# A nanobody against an AsnC-family regulator

The surface covered by the binder is a helix and a neighboring strand of an AsnC-family transcriptional regulator from Bacillota, possibly a single domain of that protein. The binder is a nanobody, with loops CDR1, CDR2 and CDR3 on a supporting framework. All structures and binding effects are computed estimates, untested by experiment.

Target: MSCYFEIETKPDNLSQVTDILYKNDTVTQIYRVTGRDKLHVHAVASSSDEMELFLHNVIDTLPGIVSCSCNTILSRIKDIKGLRL

Starting nanobody: QVQLVESGGGLVQAGGSLRLSCAASGSIAGFFTTGWYRQAPGKQRELVAAISSSGKLYYADSVKGRFTLSRDNAKNTVYLQMNSLKPEDTAVYYCNVWAYHRYWGQGTQVTVSS

A model of the two together, with the target as the first chain:
Amino acid sequence: MSCYFEIETKPDNLSQVTDILYKNDTVTQIYRVTGRDKLHVHAVASSSDEMELFLHNVIDTLPGIVSCSCNTILSRIKDIKGLRL
Amino acid sequence: QVQLVESGGGLVQAGGSLRLSCAASGSIAGFFTTGWYRQAPGKQRELVAAISSSGKLYYADSVKGRFTLSRDNAKNTVYLQMNSLKPEDTAVYYCNVWAYHRYWGQGTQVTVSS
């Protein structure tokens, strides 16, 4: 099960929130995007129950969150195949 | 938009009981999971109990066996029955719901005196 989060933090909490999410194994991708202290976050769990526990234990305990939304990813129509940098 | 109203907080002596309610109003299509959280002064907000979309219950170790979470889908209300209360349970208790957006209640104060 894959979810896509849009997270806006207070300015002072962006680095702390980023660090917490970076260290979590359920989180697979984190993007800093345009807008004030806004992150787009992808997460993958083995079940809906596991994803909901991630919401409650991790997302809902993040410091300094201004807003947060979640969409379930229904399918990957075109996906990242690996980046060569 | 979803609005959450917590109630049932108050002052109680140690060993006592309280029942918290979290009533949801407005459009809650896609409502999947609900949690109760608490935050004591100077501490981080912590998960107390949650109910999954499949009805599975989760409790923090510190409240397991003392607190019971239940849901009345007909009333869009979630309850937290708190028994054998301890002074360390003193906090502001918040409920949330996840739909497309996350919504928080305003919080209700629970104070447990020794």

Numbering is sequential along each chain, without an antibody scheme. Each design mutates the template, the best nanobody so far, and is compared with it.

## 1. Binder positions 35 and 58

Glycine 35 in CDR1 changes to arginine, and tyrosine 58 in CDR2 to aspartate. The starting nanobody has no reliable placement on the target, so neither has known contacts. The predicted direction of binding is downward, and the template stays. The variant is also unplaced, leaving no structural explanation.

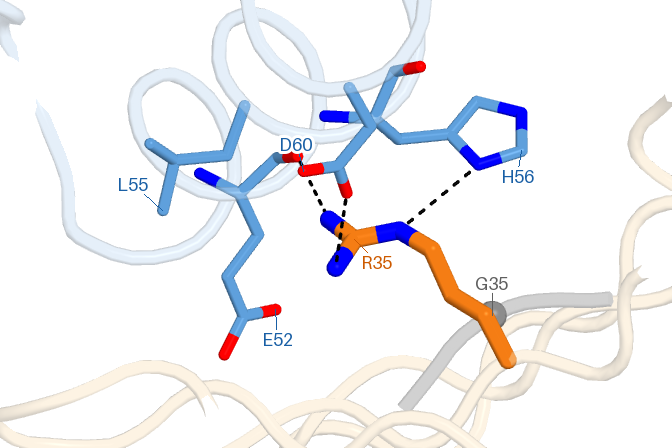
Glycine 35 to arginine with target Glu52, Leu55, His56 and Asp60; close-ups show old side chains gray, new ones orange and target residues blue. Dashes in these pictures mark polar contacts in a single prediction; the text follows the consensus of the predictions, so the two can differ.

## 2. Binder positions 50, 54 and 96

CDR2 takes alanine 50 to leucine and serine 54 to glutamine, and CDR3 takes asparagine 96 to isoleucine, all without known contacts. For this variant, binding probably deteriorates. The mutations add bulk or remove polarity, but the pose remains too uncertain to say which matters. None is kept.

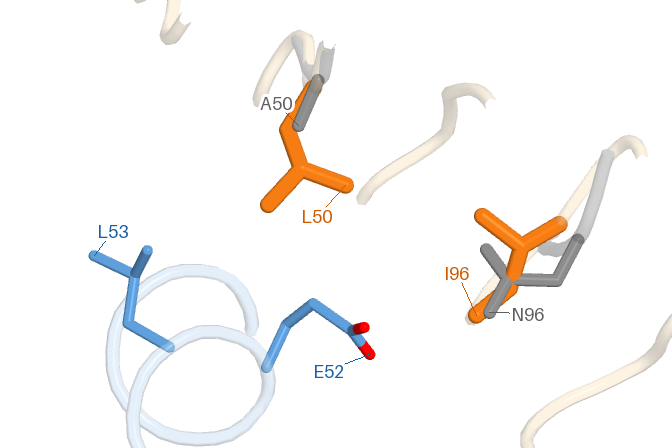
Alanine 50 to leucine and asparagine 96 to isoleucine with target Glu52 and Leu53, the old binder overlaid on the new pose.

## 3. Binder positions 52 and 96

Serine 52 in CDR2 becomes alanine, and asparagine 96 becomes histidine, again without established partners. On this prediction, the pair would weaken binding, and it is dropped. No dependable pose shows whether the lost hydroxyl or the added ring is responsible.

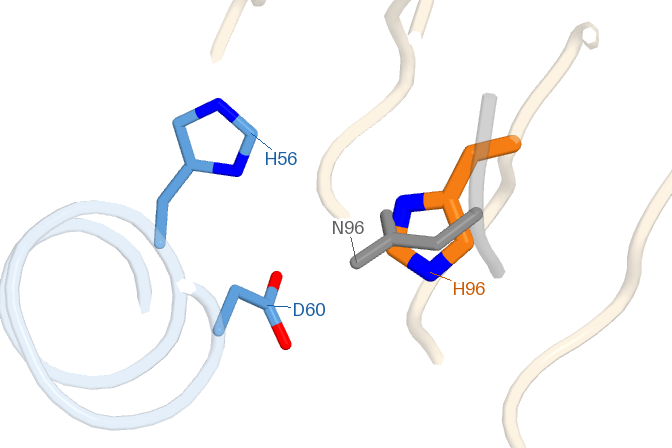
Asparagine 96 to histidine with target His56 and Asp60.

## 4. Binder positions 52 and 100

Serine 52 changes to aspartate, and tyrosine 100 in CDR3 to asparagine; their original contacts are unknown. Predicted binding falls, so the starting nanobody remains the template. With placement still unresolved, the contacts offer no reason.

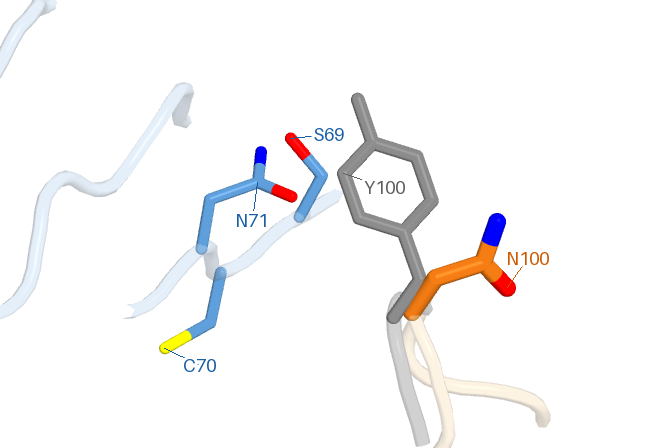
Tyrosine 100 to asparagine with target Ser69, Cys70 and Asn71.

## 5. Binder positions 100 and 102

Tyrosine 100 and arginine 102, CDR3 residues without assigned contacts, both become glutamine. Binding probably improves, and this design becomes the template.

A well-defined pose appears. Binder Gln100 and Gln102 form backbone-to-backbone hydrogen bonds with target Cys70 and Cys68, respectively. Gln100 also lies against and hydrogen-bonds to target Asn71, while Gln102 rests on target Cys68 and hydrogen-bonds to target Asp60. CDR3 thus pairs with the target's strand, plausibly steadied by flexible, neutral amides. The gain belongs to the pair.

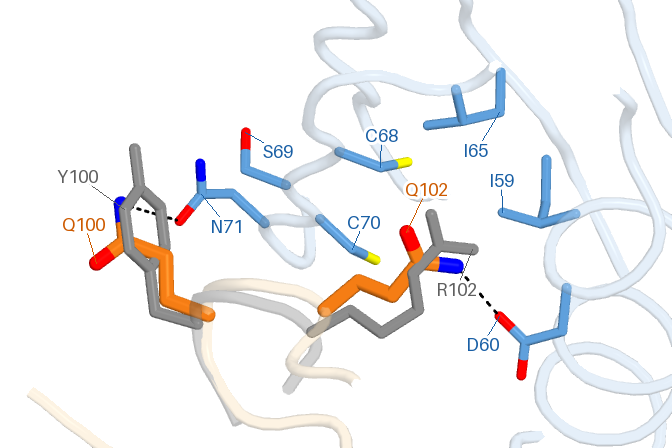
Glutamine replacing tyrosine 100 and arginine 102, with target Asp60, Cys68, Cys70 and Asn71.

## 6. Binder positions 34 and 35

Threonine 34 changes to asparagine, and glycine 35 to arginine. Both CDR1 residues only graze target His56. On this prediction, binding would be much weaker, and the template stands. The pose becomes unreliable. Glycine has no side chain, so arginine may crowd the approach to the helix, although the other mutation could contribute.

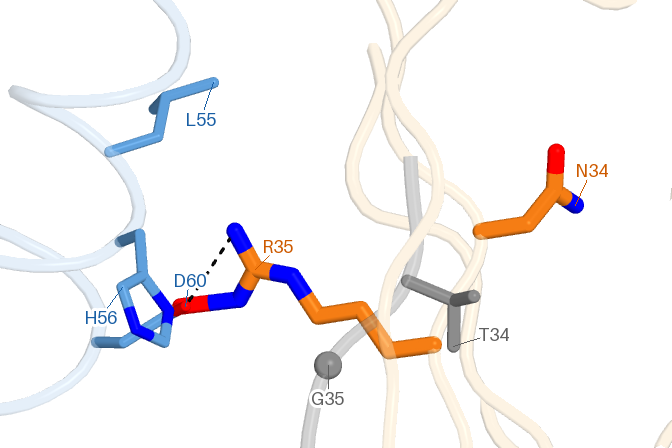
Threonine 34 to asparagine and glycine 35 to arginine, with target Leu55, His56 and Asp60.

## 7. Binder positions 100 and 102

Glutamine 100 shortens to asparagine, and glutamine 102 reverts to arginine. These residues pair with the target's strand and contact its Asn71 and Asp60. Predicted binding drops steeply, so both glutamines stay. No clear pose survives. Arginine might seem a natural partner for target Asp60, but side-chain length and fit may matter more here than charge.

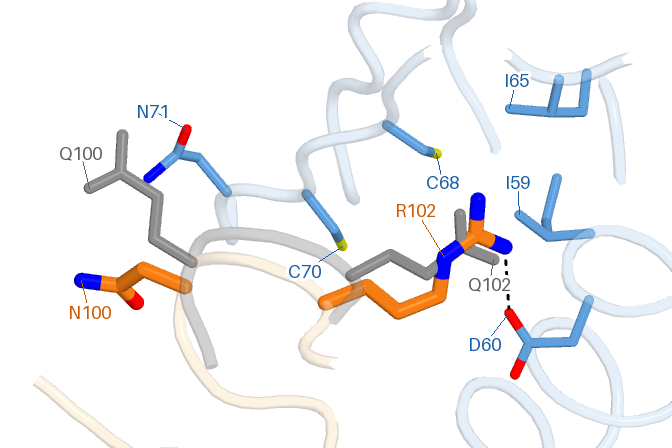
Glutamine 100 to asparagine and glutamine 102 to arginine, with target Asp60, Cys68, Cys70 and Asn71.

## 8. Binder positions 50 and 52

Alanine 50, which rests on target His56, becomes serine. Serine 52, which brushes target Asp49 and Glu52, becomes alanine. Binding probably deteriorates, and neither mutation is retained.

Both positions keep their contacts. Elsewhere, binder Gln44 loses a hydrogen bond to the backbone of target Thr61, and binder Gln100 no longer packs against target Asn71. A small shift of the whole nanobody could account for these distant losses.

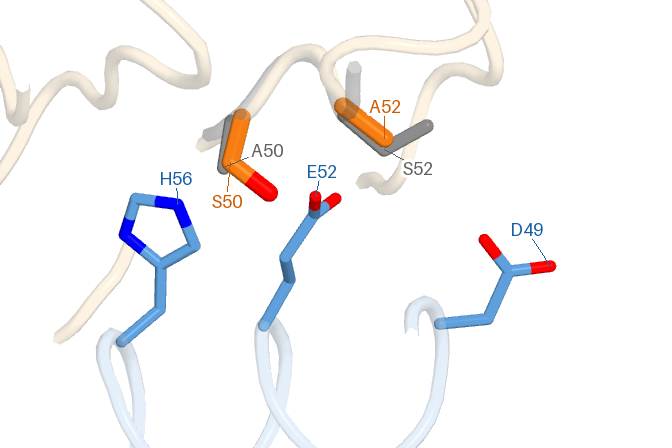
Alanine 50 to serine and serine 52 to alanine, with target Asp49, Glu52 and His56.

## 9. Binder positions 52 and 53

Serine 52 changes to leucine, and serine 53 to glutamate. The first barely reaches target Asp49 and Glu52; the second hydrogen-bonds to target Glu52 through both backbone and side chain. On this prediction, binding would be stronger, and both mutations enter the template.

Binder Leu52 now packs against target Asp49, Glu52 and Leu53, and binder Thr33 gains a hydrogen bond to target Glu52. Binder Glu53 keeps the backbone bond but brings a like charge close to that same glutamate. The added packing plausibly outweighs the repulsion, though the mutations are not separated.

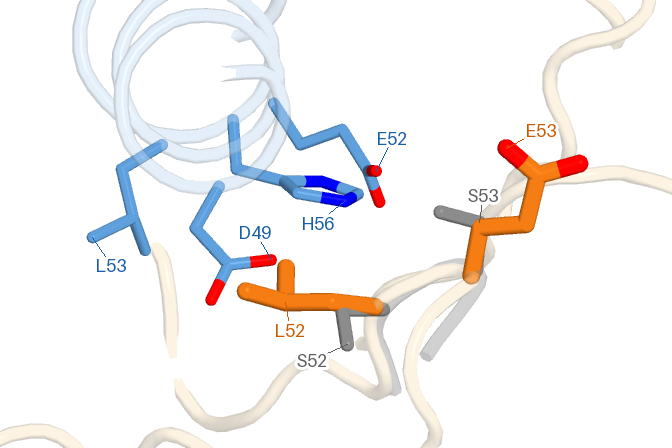
Serine 52 to leucine and serine 53 to glutamate, with target Asp49, Glu52, Leu53 and His56.

## 10. Binder positions 58 and 101

Tyrosine 58, lying against target Leu53, becomes aspartate. Histidine 101 in CDR3, lying against target Ser69, becomes glutamine. Predicted binding moves upward, and both are carried forward.

Each new residue keeps its predecessor's partner, while binder Tyr37 loses packing against target His56. These contacts do not explain the gain. Aspartate 58 also appeared in design 1, a reminder that a mutation cannot be judged apart from its companions and template.

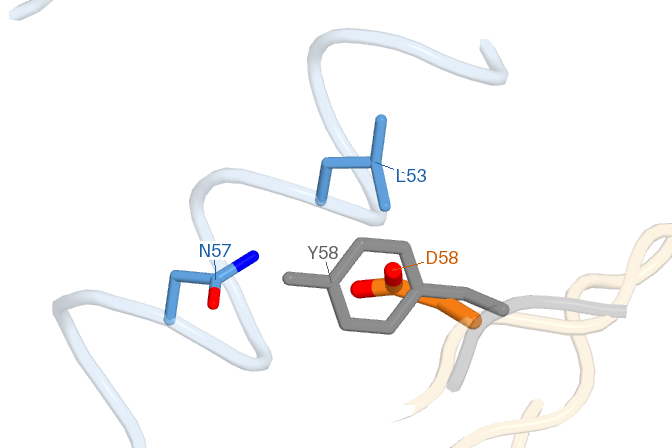
Tyrosine 58 to aspartate with target Leu53 and Asn57.

## 11. Binder positions 35 and 52

Glycine 35, just touching target His56, becomes leucine. Leucine 52, seated on target Asp49, Glu52 and Leu53, becomes valine. Binding probably deteriorates sharply, and the template is unchanged. The variant has no dependable placement. Valine may shorten the reach to the helix, but even serine allows a pose there, making crowding at position 35 the stronger suspect.

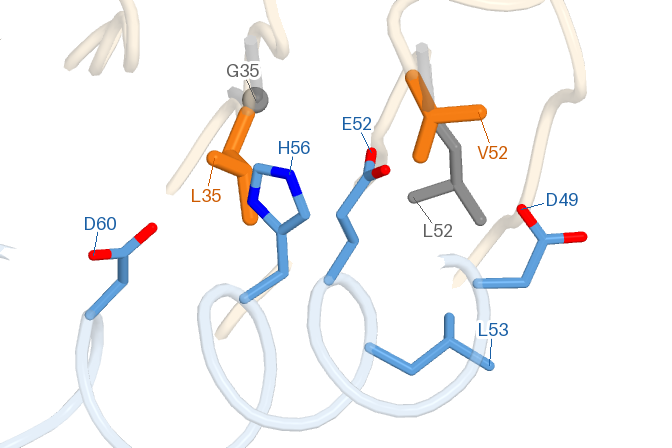
Glycine 35 to leucine and leucine 52 to valine, overlaid on the template's pose with target Asp49, Glu52, Leu53 and His56.

## 12. Binder positions 31 and 34

In CDR1, phenylalanine 31 changes to tyrosine, and threonine 34 to serine. The former has no persistent target contact, and the latter grazes target His56. On this prediction, the pair would strengthen binding, and it joins the template.

Contacts at both positions are unchanged, but framework Arg45 of the binder gains a hydrogen bond to the backbone of target Asp60. Any benefit is probably indirect, perhaps through the seating of the loop.

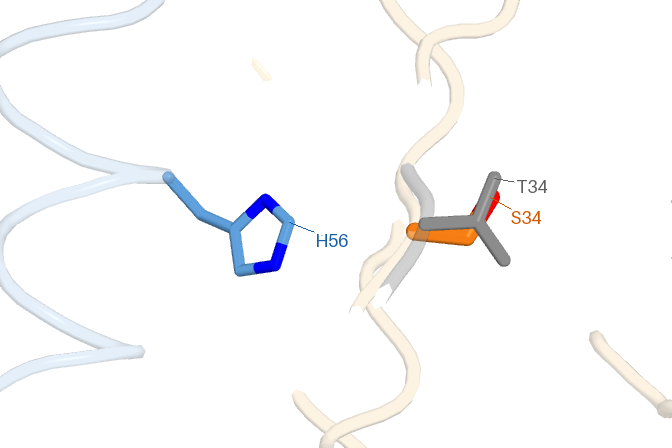
Threonine 34 to serine with target His56.

## 13. Binder positions 98 and 99

In CDR3, tryptophan 98 becomes threonine, and alanine 99 becomes tryptophan. Trp98 spans target Leu55, Ile59, Asp60, Cys68, Ser69 and Cys70 and hydrogen-bonds to Asp60; Ala99 has no steady partner. Predicted binding falls a long way, and both mutations are discarded.

Binder Thr98 retains only the hydrogen bond and packing with target Asp60, while binder Trp99 merely skims target Cys70 and Thr72. New contacts from binder Tyr37 to the backbone of target His56, and from binder Leu47 to target Asn57, do not compensate. A large ring apparently needs to sit at position 98 to cover the nonpolar patch between helix and strand.

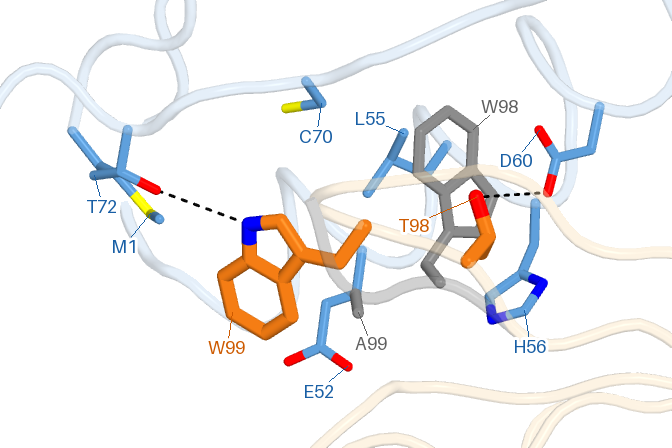
Tryptophan 98 to threonine and alanine 99 to tryptophan, with target Leu55, Asp60, Cys70 and Thr72.

## 14. Binder positions 33, 52 and 101

Threonine 33 changes to serine, leucine 52 to phenylalanine, and glutamine 101 to leucine. Thr33 packs against and hydrogen-bonds to target Glu52 and His56, Leu52 covers target Asp49, Glu52 and Leu53, and Gln101 rests on target Ser69. Binding probably persists about unchanged, so the template stays.

Binder Ser33 keeps the hydrogen bonds but loses the packing, while binder Phe52 extends its coverage to target His56. Binder Leu101 still meets target Ser69, and binder Lys56 gains packing against target Asp49. Gains and losses may cancel.

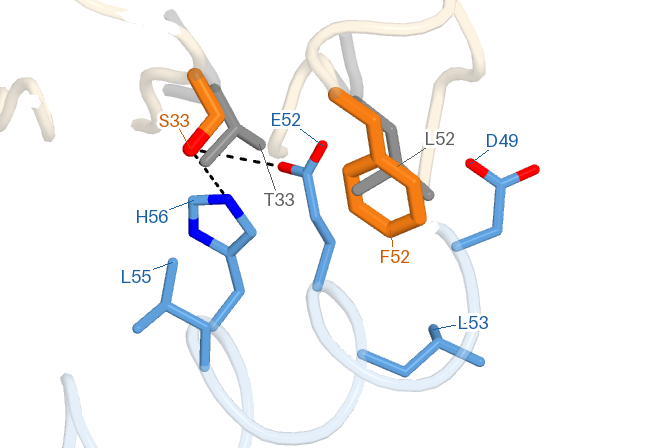
Threonine 33 to serine and leucine 52 to phenylalanine, with target Asp49, Glu52, Leu53 and His56.

## 15. Binder positions 35 and 52

Glycine 35, at the edge of target His56, becomes isoleucine. Leucine 52, against target Asp49, Glu52 and Leu53, becomes histidine. On this prediction, binding would be far weaker, and neither is kept. The pose is again uncertain. Since position 52 accommodates phenylalanine, bulk at position 35 is the likelier problem, though histidine's polarity may contribute.

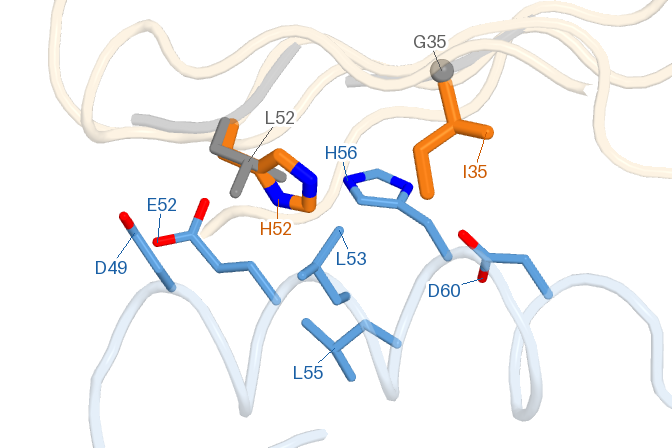
Glycine 35 to isoleucine and leucine 52 to histidine, overlaid on the template's pose with target Glu52, Leu53, His56 and Asp60.

## 16. Binder positions 98 and 101

Tryptophan 98, bridging the target's helix and strand, changes to valine. Glutamine 101, against target Ser69, changes to serine. Predicted binding declines steeply, and the template holds. No reliable pose remains. Valine is nonpolar but lacks tryptophan's breadth and hydrogen-bond donor. Together with design 13, this suggests that the ring matters, although neither design isolates it.

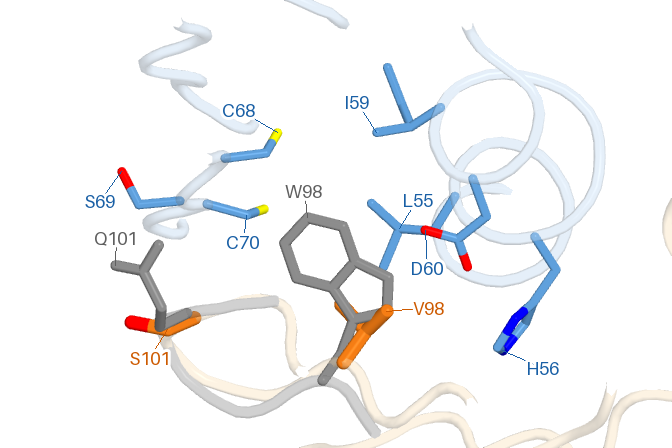
Tryptophan 98 to valine and glutamine 101 to serine, overlaid on the template's pose with target Leu55, Ile59, Asp60 and Ser69.

## 17. Binder positions 32, 56 and 99

Phenylalanine 32 becomes serine, lysine 56 in CDR2 becomes arginine, and alanine 99 becomes glutamate. Only the lysine has a steady contact, a light one with target Asp49. Binding probably improves, and all three are adopted.

Binder Arg56 forms salt bridges with target Asp49 and Glu50, and binder Glu53 gains packing against target Glu52. Binder Ser32 and Glu99 make no lasting contact. Arginine's broad, charged tip suits neighboring carboxylates and is the most evident explanation, though its contribution is not isolated.

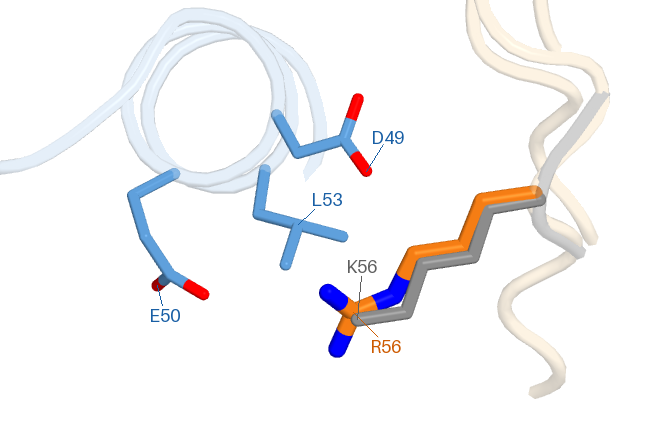
Lysine 56 to arginine with target Asp49, Glu50 and Leu53.

## The resulting nanobody

Design 17 is the best overall, with a confidently modeled interface and far better predicted binding than the start. It combines the mutations of designs 5, 9, 10, 12 and 17.

Final nanobody: QVQLVESGGGLVQAGGSLRLSCAASGSIAGYSTSGWYRQAPGKQRELVAAILESGRLDYADSVKGRFTLSRDNAKNTVYLQMNSLKPEDTAVYYCNVWEQQQYWGQGTQVTVSS

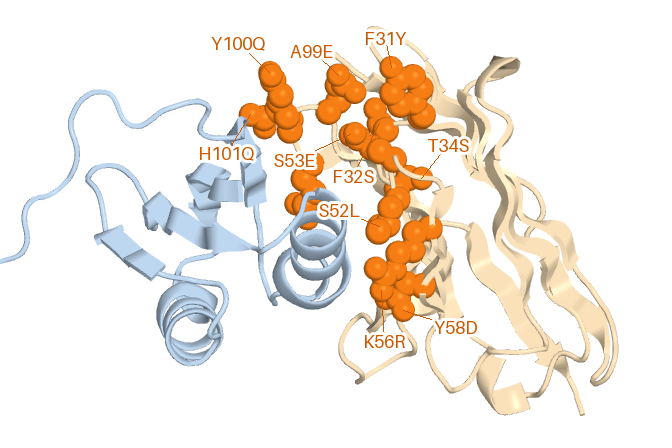
The whole final complex, target pale blue and binder pale orange, with side chains that differ from the start as orange spheres.

## What this target asks of a binder

The predictions favor a broad aromatic side chain at binder position 98, where tryptophan covers the patch between helix and strand. They favor glutamines at 100 and 102, whose backbones pair with target Cys70 and Cys68. Target Asp60 is a hub for hydrogen bonds, received from binder Tyr37, Asn96, Trp98 and Gln102, and at its backbone from Arg45.

Along the helix, the favored binder has a hydroxyl at 33 for target Glu52 and His56, a sizable nonpolar residue at 52 against target Leu53, and arginine at 56 for target Asp49 and Glu50. Binder Leu47 and Ala50 rest on target His56, while binder Ser54 and Asp58 hydrogen-bond to target Asp49 and Asn57, respectively.

The predictions disfavor replacing binder Gly35 with a bulky residue, shrinking Trp98, or combining asparagine 100 with arginine 102. Because every design changes several residues, these preferences are inferences from combinations.